Sequence changes in a minibinder against an antibiotic biosynthesis monooxygenase family protein

Target, an antibiotic biosynthesis monooxygenase family protein from Pseudomonadota: MSPHVIETVLFKLKDGITKDAFVETLDAANRFITSCPGFIARRLSCTADGTWIEHIEWESMDHAKAAAAQIGSNSDASAMVQAISGESVTLMHSDLAVSIG

Starting binder: SFEERLEELKRDIRELLRMIRELERRIRETGVSEDLLREIRRVRRKTEELRRAVIENPFPRVIRANENRFYTLKYQYTVVYFDFRGALRRAAQ

Computed backbone of the complex, before any changes:
């Protein structure tokens, strides 16, 4: 049985984008993300020095790949993506080994 | 397959650069806005950096490391694509 997959994205915001302005983009982005097949959970957090950490749990790697293929044409996610400094992005997928909570 | 996804991303980047250069030419020729010209040139520079990272550098053989690098670069492509779309919208106003 394939493990669940964790999508982790580290990023900073573009210069001039405030935390509050970025948070305002998230309701629409969440409509897209939660509608994707295989979505389980999302946690989004920010360090004191402005690094954002995206943590999405997917049922499988195929589900994560399908969502990645759709985000670039999705209007609900566009404001969130436009706020991100593209060159700051690091994305990784990992196999969920343990979940406690 | 990964190879098919990679070739698709390469094609997308080449097409995006073509569109960016055409928009830059139109903005320069019409004299619409120096701010807009700076914006599209910034988008072009970021997209050219992405082209070098995706097209001119080989991907490593480690499969999971390839996937992470690929999806990082695809996300960066998505950001510059939306930056271009924003510039295109402003040029139309």
């Amino acid at each position: 049985m394939s493990p669940h997959v964790i999508e982790t994205v580290l990023f900073k915001l573009k210069d001039g984008i405030t935390k509050d302005a970025f948070v305002e983009t998230l309701d629409a982005a969440n409509r897209f993300i939660t509608s994707c097949p295989g979505f389980i959970a999302r946690r989004l957090s920010c360090t004191a020095d402005g690094t954002w950490i995206e943590h999405i749990e997917w049922e499988s790697m195929d589900h994560a790949k399908a969502a990645a293929a759709q985000i670039g044409s999705n209007s609900d996610a566009s404001a969130m993506v436009q706020a991100i400094s593209g060159e700051s992005v690091t994305l990784m997928h990992s196999d969920l080994a343990v979940s406690i909570g | 397959s990964f190879e098919e996804r990679l070739e698709e991303l390469k094609r997308d980047i080449r097409e995006l650069l073509r569109m960016i250069r055409e928009l830059e030419r139109r903005i320069r020729e019409t004299g619409v806005s120096e701010d807009l010209l700076r914006e599209i040139r910034r988008v072009r520079r970021k997209t050219e950096e992405l082209r070098r990272a995706v097209i001119e550098n080989p991907f490593p053989r480690v499969i999971r490391a390839n996937e992470n690098r690929f999806y990082t670069l695809k996300y960066q492509y998505t950001v510059v694509y939306f930056d271009f779309r924003g510039a295109l919208r402003r040029a139309a106003q």

All structures and binding outcomes described here were computed, and none was measured.

Round 1. Two changes were made in the binder's third helix: lysine 74 to leucine and glycine 86 to alanine. The predicted outcome was an improvement in binding, and both were carried into the working design. Lys74 had rested against target Ala68, which Leu74 only grazed, while Ala86 made a marginal new contact with target Gln82. Binder Lys46 gained a salt bridge to target Glu87, although binder Arg42 approached the like-charged target Lys14 and binder Arg64 lost a hydrogen bond. Alanine favors a helix more than glycine does, and leucine may suit a nonpolar neighbor, but neither change could be credited alone.

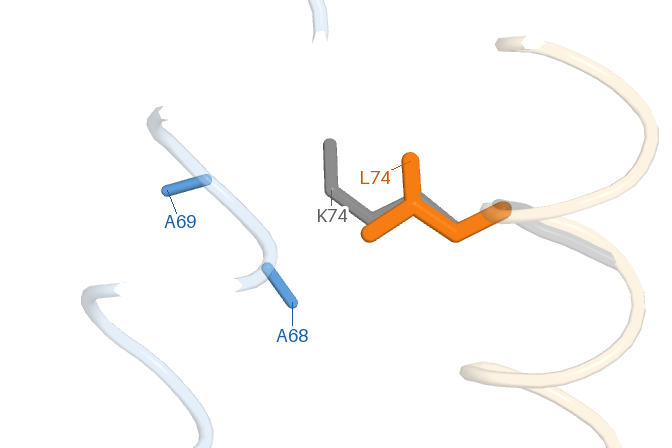
Lysine 74 to leucine near target Ala68 and Ala69, with the old side chain in gray, the new one in orange and target residues in blue. Here and below, any dashes link polar atoms that lie close in one sampled model; only those that persist from model to model count as bonds in the text.

Round 2. As modelled, asparagine 68 to leucine with valine 79 to alanine, both in the third helix, was a large loss for binding. The variant could not be placed reliably on the target. Asn68 had contacted target Met92 and hydrogen bonded to the backbone of His93, which a leucine side chain cannot do. Val79 had covered target Val81 and Gly86, where alanine would offer less surface. Either loss could have been responsible.

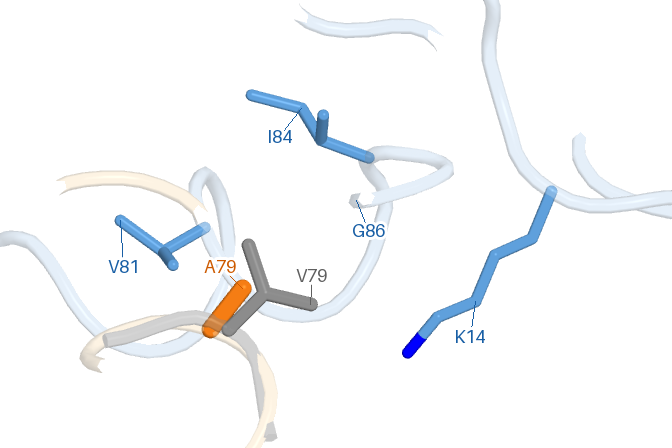
Valine 79 to alanine, laid onto the earlier pose, with target Lys14, Val81, Ile84 and Gly86.

Round 3. In the computed complex, the aspartate 12 to asparagine variant bound about as favorably as the working design and was not kept. Neither side chain at this first-helix position made a lasting contact with the target. A salt bridge from binder Glu67 to target Lys65 disappeared without evident cost.

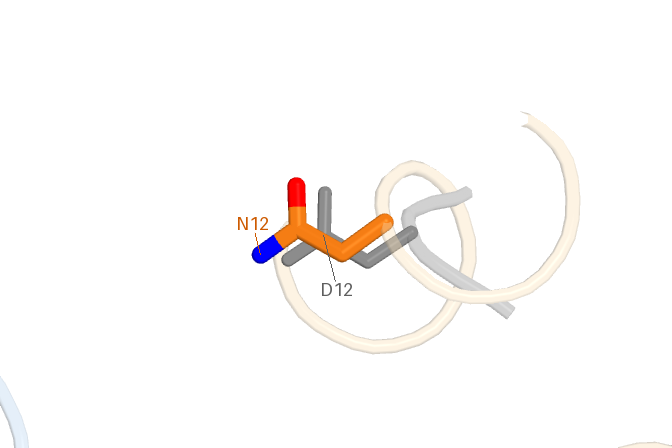
Aspartate 12 to asparagine, with no target residue close enough to draw.

Round 4. With tyrosine 75 changed to tryptophan, predicted affinity was lower than that of the working design. Tyr75, in the third helix, had lain against target Ile84 and Val89. Trp75 kept both and also reached target Ile71 and Val81, while binder Lys46 no longer packed against target Glu87. The larger ring may have fitted this hydrophobic patch awkwardly despite touching more of it.

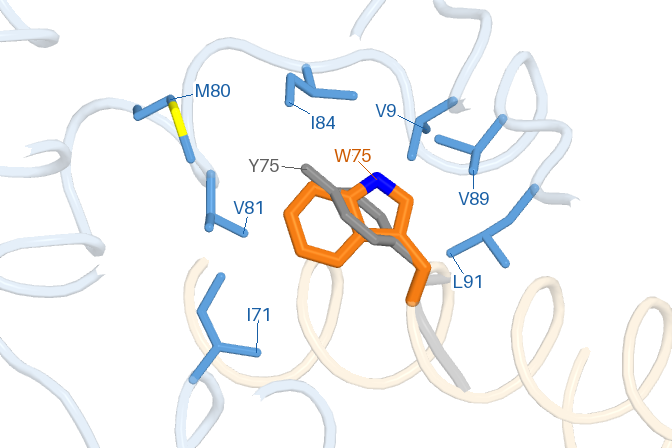
Tyrosine 75 to tryptophan, with target residues including Ile71, Val81, Ile84 and Val89.

Round 5. Two third-helix changes were made: threonine 72 to methionine and phenylalanine 82 to threonine. The predicted outcome was a steep decline in binding. Met72 touched target Val89 and Thr90 but lacked the hydrogen bond from Thr72 to the backbone of target Leu91. Thr82 stayed against target Ser78, Val81 and Gln82 but fell short of Gly72, which the phenyl ring had covered. Both losses plausibly contributed.

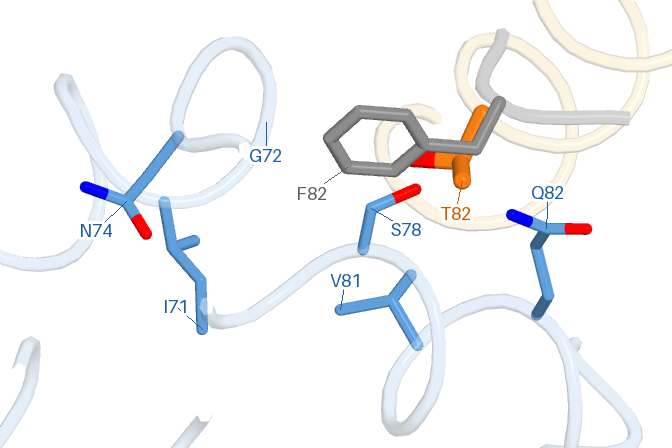
Phenylalanine 82 to threonine, with target residues including Gly72, Ser78, Val81 and Gln82.

Round 6. Taken alone, threonine 72 to methionine was a loss for modelled binding, though a smaller one than the paired change. The hydrogen bond to target Leu91 was again missing, and new packing of binder Tyr75 against target Val9 and Leu91 did not compensate. This suggested that the backbone of the target strand needed a polar partner, and that threonine at binder position 82 had added to the decline in round 5.

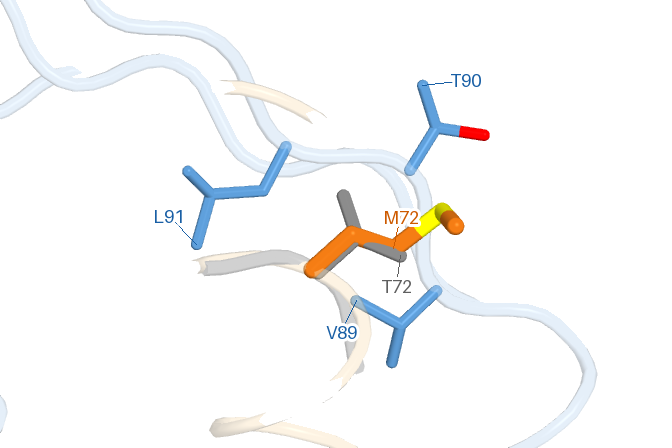
Threonine 72 to methionine, with target Val89, Thr90 and Leu91.

Round 7. In simulations, the valine 79 to phenylalanine variant bound far less favorably than the working design. Phe79 retained the valine's contacts with target Val81 and Gly86 and extended to Ile84 and Val89. Binder Tyr75 lost its contact with target Ile84 and instead reached Ala68 and Glu7, and binder Thr72 shifted its packing from target Val89 to Thr90. The added ring appeared to crowd its neighbors out of their positions.

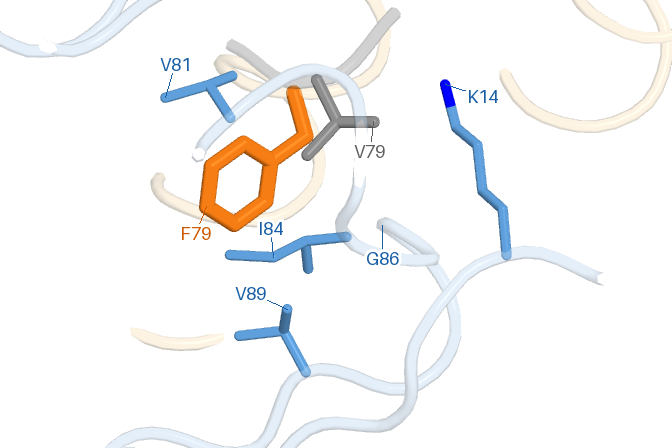
Valine 79 to phenylalanine, with target Lys14, Val81, Ile84, Gly86 and Val89.

Round 8. For glutamine 76 to glutamate combined with valine 79 to glutamine, predicted affinity was far lower, and no dependable binding arrangement emerged. Gln76, in the third helix, had hydrogen bonded to the backbone of target Gly86. Glutamate cannot donate such a bond and would bring negative charge near target Glu87, while Gln79 would set a polar group against target Val81. These possible costs could not be separated.

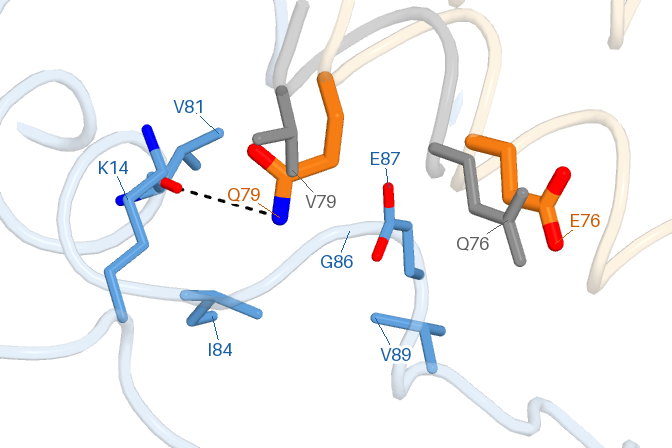
Glutamine 76 to glutamate and valine 79 to glutamine, with target residues including Val81, Gly86 and Glu87.

Round 9. Binder phenylalanine 82 was changed to tyrosine. The outcome for predicted binding was essentially no change, and phenylalanine was retained. Tyr82 preserved the packing against target Gly72, Ser78, Val81 and Gln82 and added hydrogen bonds to the backbone of Ile71, Gly72 and Asn74. These may only have repaid the cost of removing the hydroxyl from water.

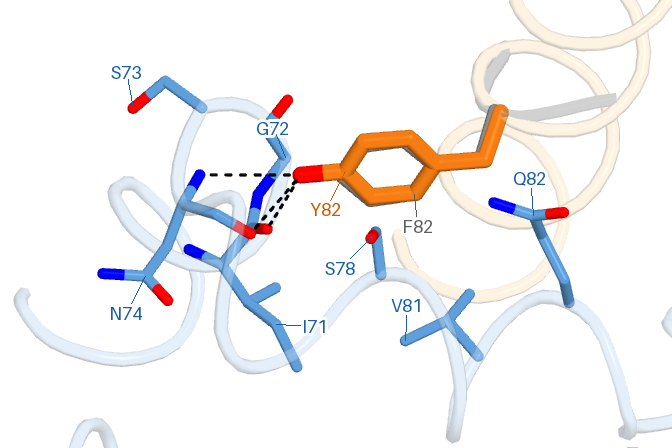
Phenylalanine 82 to tyrosine, with target residues including Ile71, Gly72, Asn74 and Val81.

Round 10. By the model's estimate, phenylalanine 82 to histidine was a loss for binding. His82 hydrogen bonded to target Ser78 and the backbone of Gly72 and still lay against Ser78 and Val81, but it gave up packing against Gly72 and Gln82. Together with the threonine and tyrosine variants, this suggested that coverage by a six-membered aromatic ring mattered more here than hydrogen bonding.

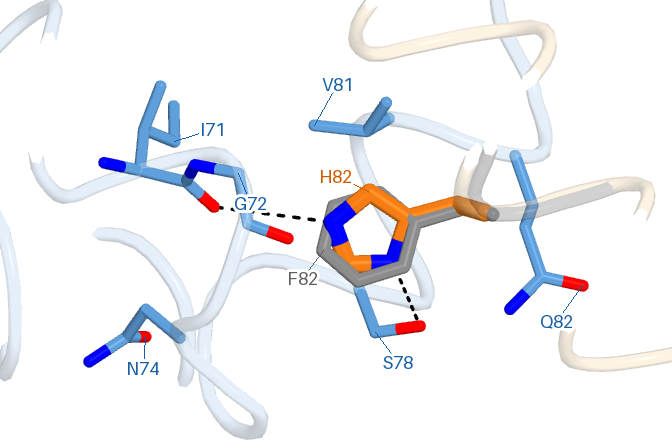
Phenylalanine 82 to histidine, with target residues including Gly72, Ser78, Val81 and Gln82.

Round 11. In the modelled complex, the threonine 72 to glutamine variant bound about as well as the working design and was not adopted. Gln72 kept the hydrogen bond to the backbone of target Leu91 and lay along Val89, Thr90 and Leu91. Since glutamine is similar in length to methionine, the decline in round 6 more likely reflected the missing bond than excess size.

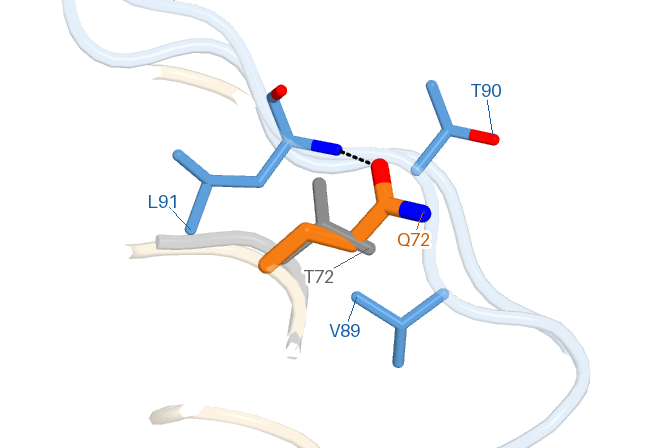
Threonine 72 to glutamine, with target Val89, Thr90 and Leu91.

Round 12. With threonine 78 changed to proline, expected affinity was far lower than that of the working design, and the binder found no reliable placement. Thr78 had only brushed target Ile71, Gly72 and Val81, so there was little direct contact to lose. Proline lacks a backbone amide hydrogen and probably distorted the third helix between binder Tyr75 and Phe82.

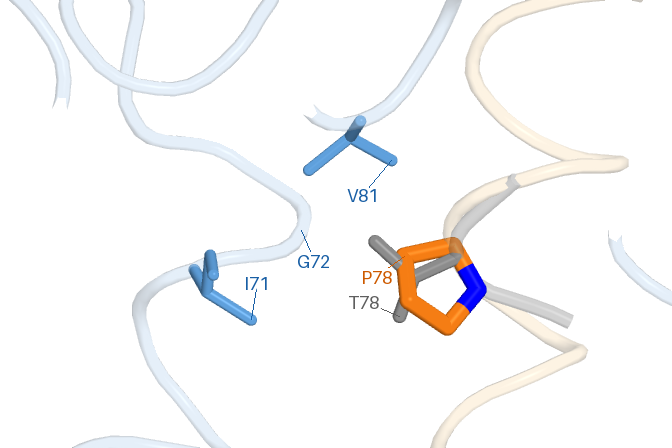
Threonine 78 to proline, with target Ile71, Gly72 and Val81.

Round 13. A change was made early in the third helix: isoleucine 63 to leucine. The predicted outcome was an improvement in binding, and Leu63 joined the working design. Neither residue touched the target steadily. Binder Thr78 settled against target Ile71, and binder Lys46 lost its packing against target Glu87, but both shifts had also occurred in round 9 without benefit. The contacts therefore did not explain the gain, which may have come from leucine's greater helix propensity.

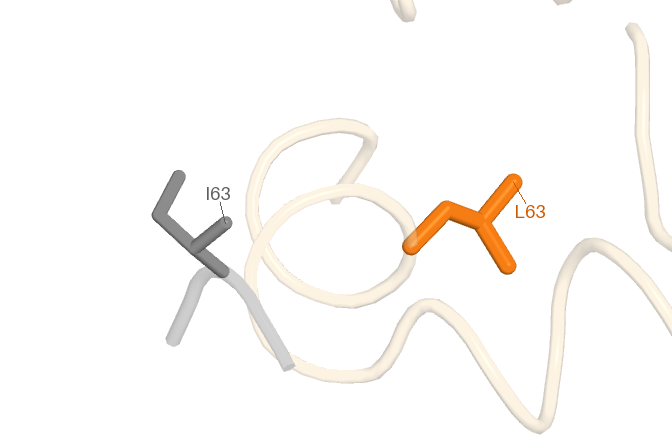
Isoleucine 63 to leucine, with the old binder laid onto the new pose and no target residue close enough to draw.

Round 14. Tyrosine 75 to tryptophan, repeated in the updated working design, was a loss for computed binding. Trp75 added target Val81 and Leu91 to the tyrosine's contacts with Ile84 and Val89, and binder Gln76 gained a hydrogen bond to the backbone of target Val89. These additions offered no explanation for the decline, but its recurrence supported the idea that the double ring fitted poorly.

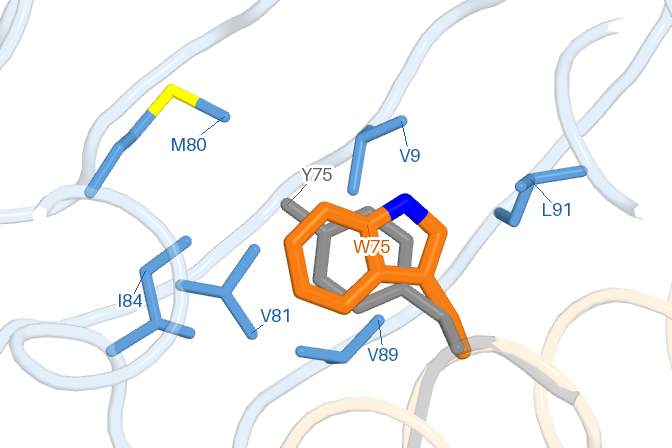
Tyrosine 75 to tryptophan, with target residues including Val81, Ile84, Val89 and Leu91.

Round 15. In simulations, the tyrosine 81 to phenylalanine variant bound about as favorably as the working design and was set aside. Both rings at this third-helix position only skimmed target Gly72, so the hydroxyl apparently contributed little.

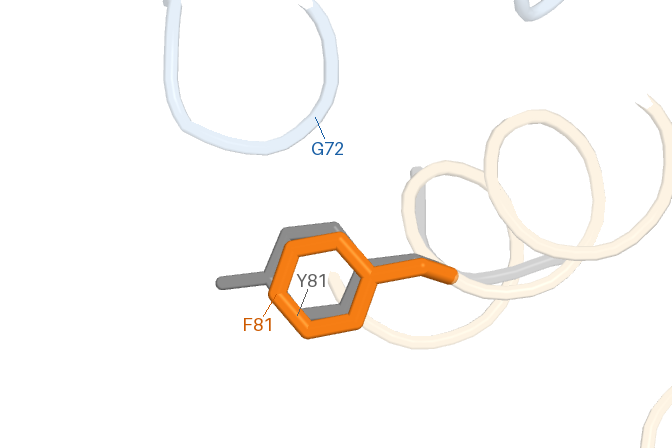
Tyrosine 81 to phenylalanine, with target Gly72.

Round 16. For leucine 36 to alanine, in the second helix, predicted affinity was similar to that of the working design, and leucine stayed. Neither residue engaged the target. The salt bridge from binder Lys46 to target Glu87 was lost, as was the unfavorable approach of binder Arg42 to target Lys14, and the two effects may have offset each other.

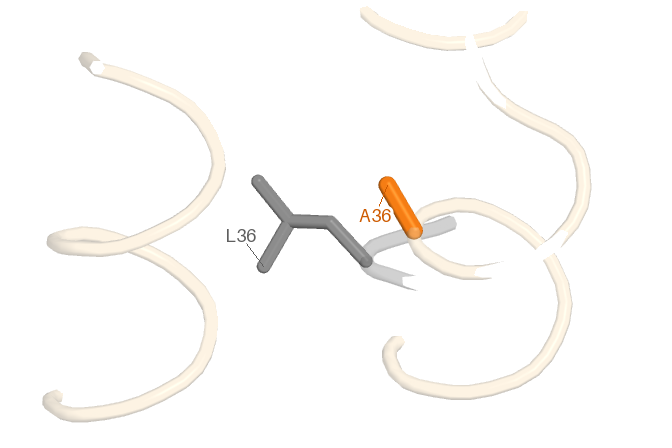
Leucine 36 to alanine, with no target residue close enough to draw.

Round 17. Binder threonine 78 was changed to isoleucine. The predicted outcome was a decline in binding. Ile78 kept the threonine's contact with target Ile71 and added one with Gly72. No lost contact accounted for the result, although the bulkier side chain may have been cramped against the target backbone.

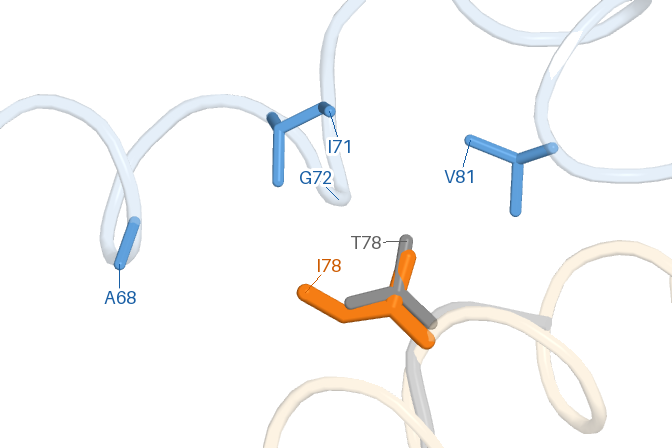
Threonine 78 to isoleucine, with target Ala68, Ile71, Gly72 and Val81.

Round 18. As modelled, tyrosine 75 to phenylalanine made little difference to binding and was not carried forward. Phe75 remained against target Ile84 and Val89 and also touched Leu91. In light of the tryptophan rounds, this patch seemed to favor a single aromatic ring, with or without a hydroxyl.

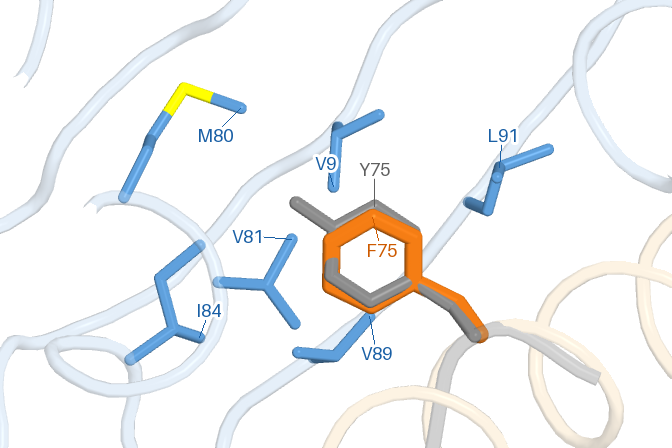
Tyrosine 75 to phenylalanine, with target residues including Ile84, Val89 and Leu91.

Round 19. In the computed complex, the phenylalanine 59 to aspartate variant bound more favorably than the working design, and the change was kept. Neither residue, in the loop before the third helix, made a lasting target contact. Salt bridges formed from binder Glu8 to target Lys65 and from binder Arg64 to target Asp95, while those from binder Glu67 and Lys46 were lost. Binder Tyr71 gained packing against target Met61, and binder Arg42 moved away from target Lys14. The effect was presumably indirect, perhaps because aspartate stabilized the start of the helix.

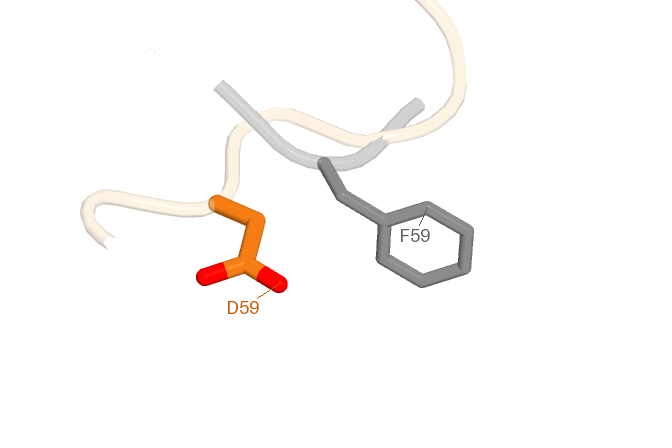
Phenylalanine 59 to aspartate, with the old binder laid onto the new pose and no target residue close enough to draw.

The best design came from round 19 and carried four changes: phenylalanine 59 to aspartate, isoleucine 63 to leucine, lysine 74 to leucine and glycine 86 to alanine. It was predicted to bind far better than the starting binder, with a confidently modelled interface.

Final binder: SFEERLEELKRDIRELLRMIRELERRIRETGVSEDLLREIRRVRRKTEELRRAVIENPDPRVLRANENRFYTLLYQYTVVYFDFRAALRRAAQ

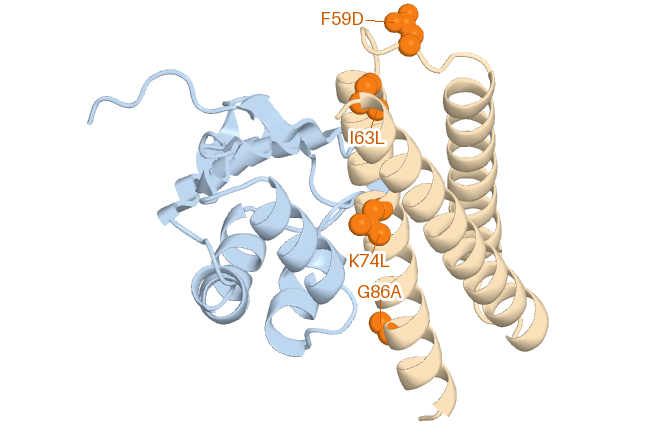
The final complex, with the target in pale blue, the binder in pale orange and side chains that differ from the start as orange spheres.

The predictions favored a binder whose third helix combined closely fitted nonpolar side chains with hydrogen bonds to the target backbone. They favored a single aromatic ring at binder position 75, against target Val9, Ile84 and Val89, and phenylalanine or tyrosine at position 82, against target Gly72, Ser78 and Val81. Compact valine suited position 79, over target Val81 and Gly86, and position 72 called for threonine or glutamine to bond to the backbone of target Leu91. Binder Asn68 bonded to the backbone of target His93, and binder Gln76 to that of target Gly86 and Val89, though neither was changed alone. Binder Tyr71, which was never varied, spanned target Met61, Lys65, Ala68, Leu91 and His93, with binder Leu74 also against Ala68. Salt bridges joined binder Glu8, Arg64 and Asp83 to target Lys65, Asp95 and Lys14, respectively.

The predictions disfavored extra bulk at binder positions 75, 78 and 79, smaller polar residues at 82, loss of the hydrogen bond at 72 and proline within the binding helix. The modelled gains came from changes at the edge of the interface or outside it, which left its central side chains intact.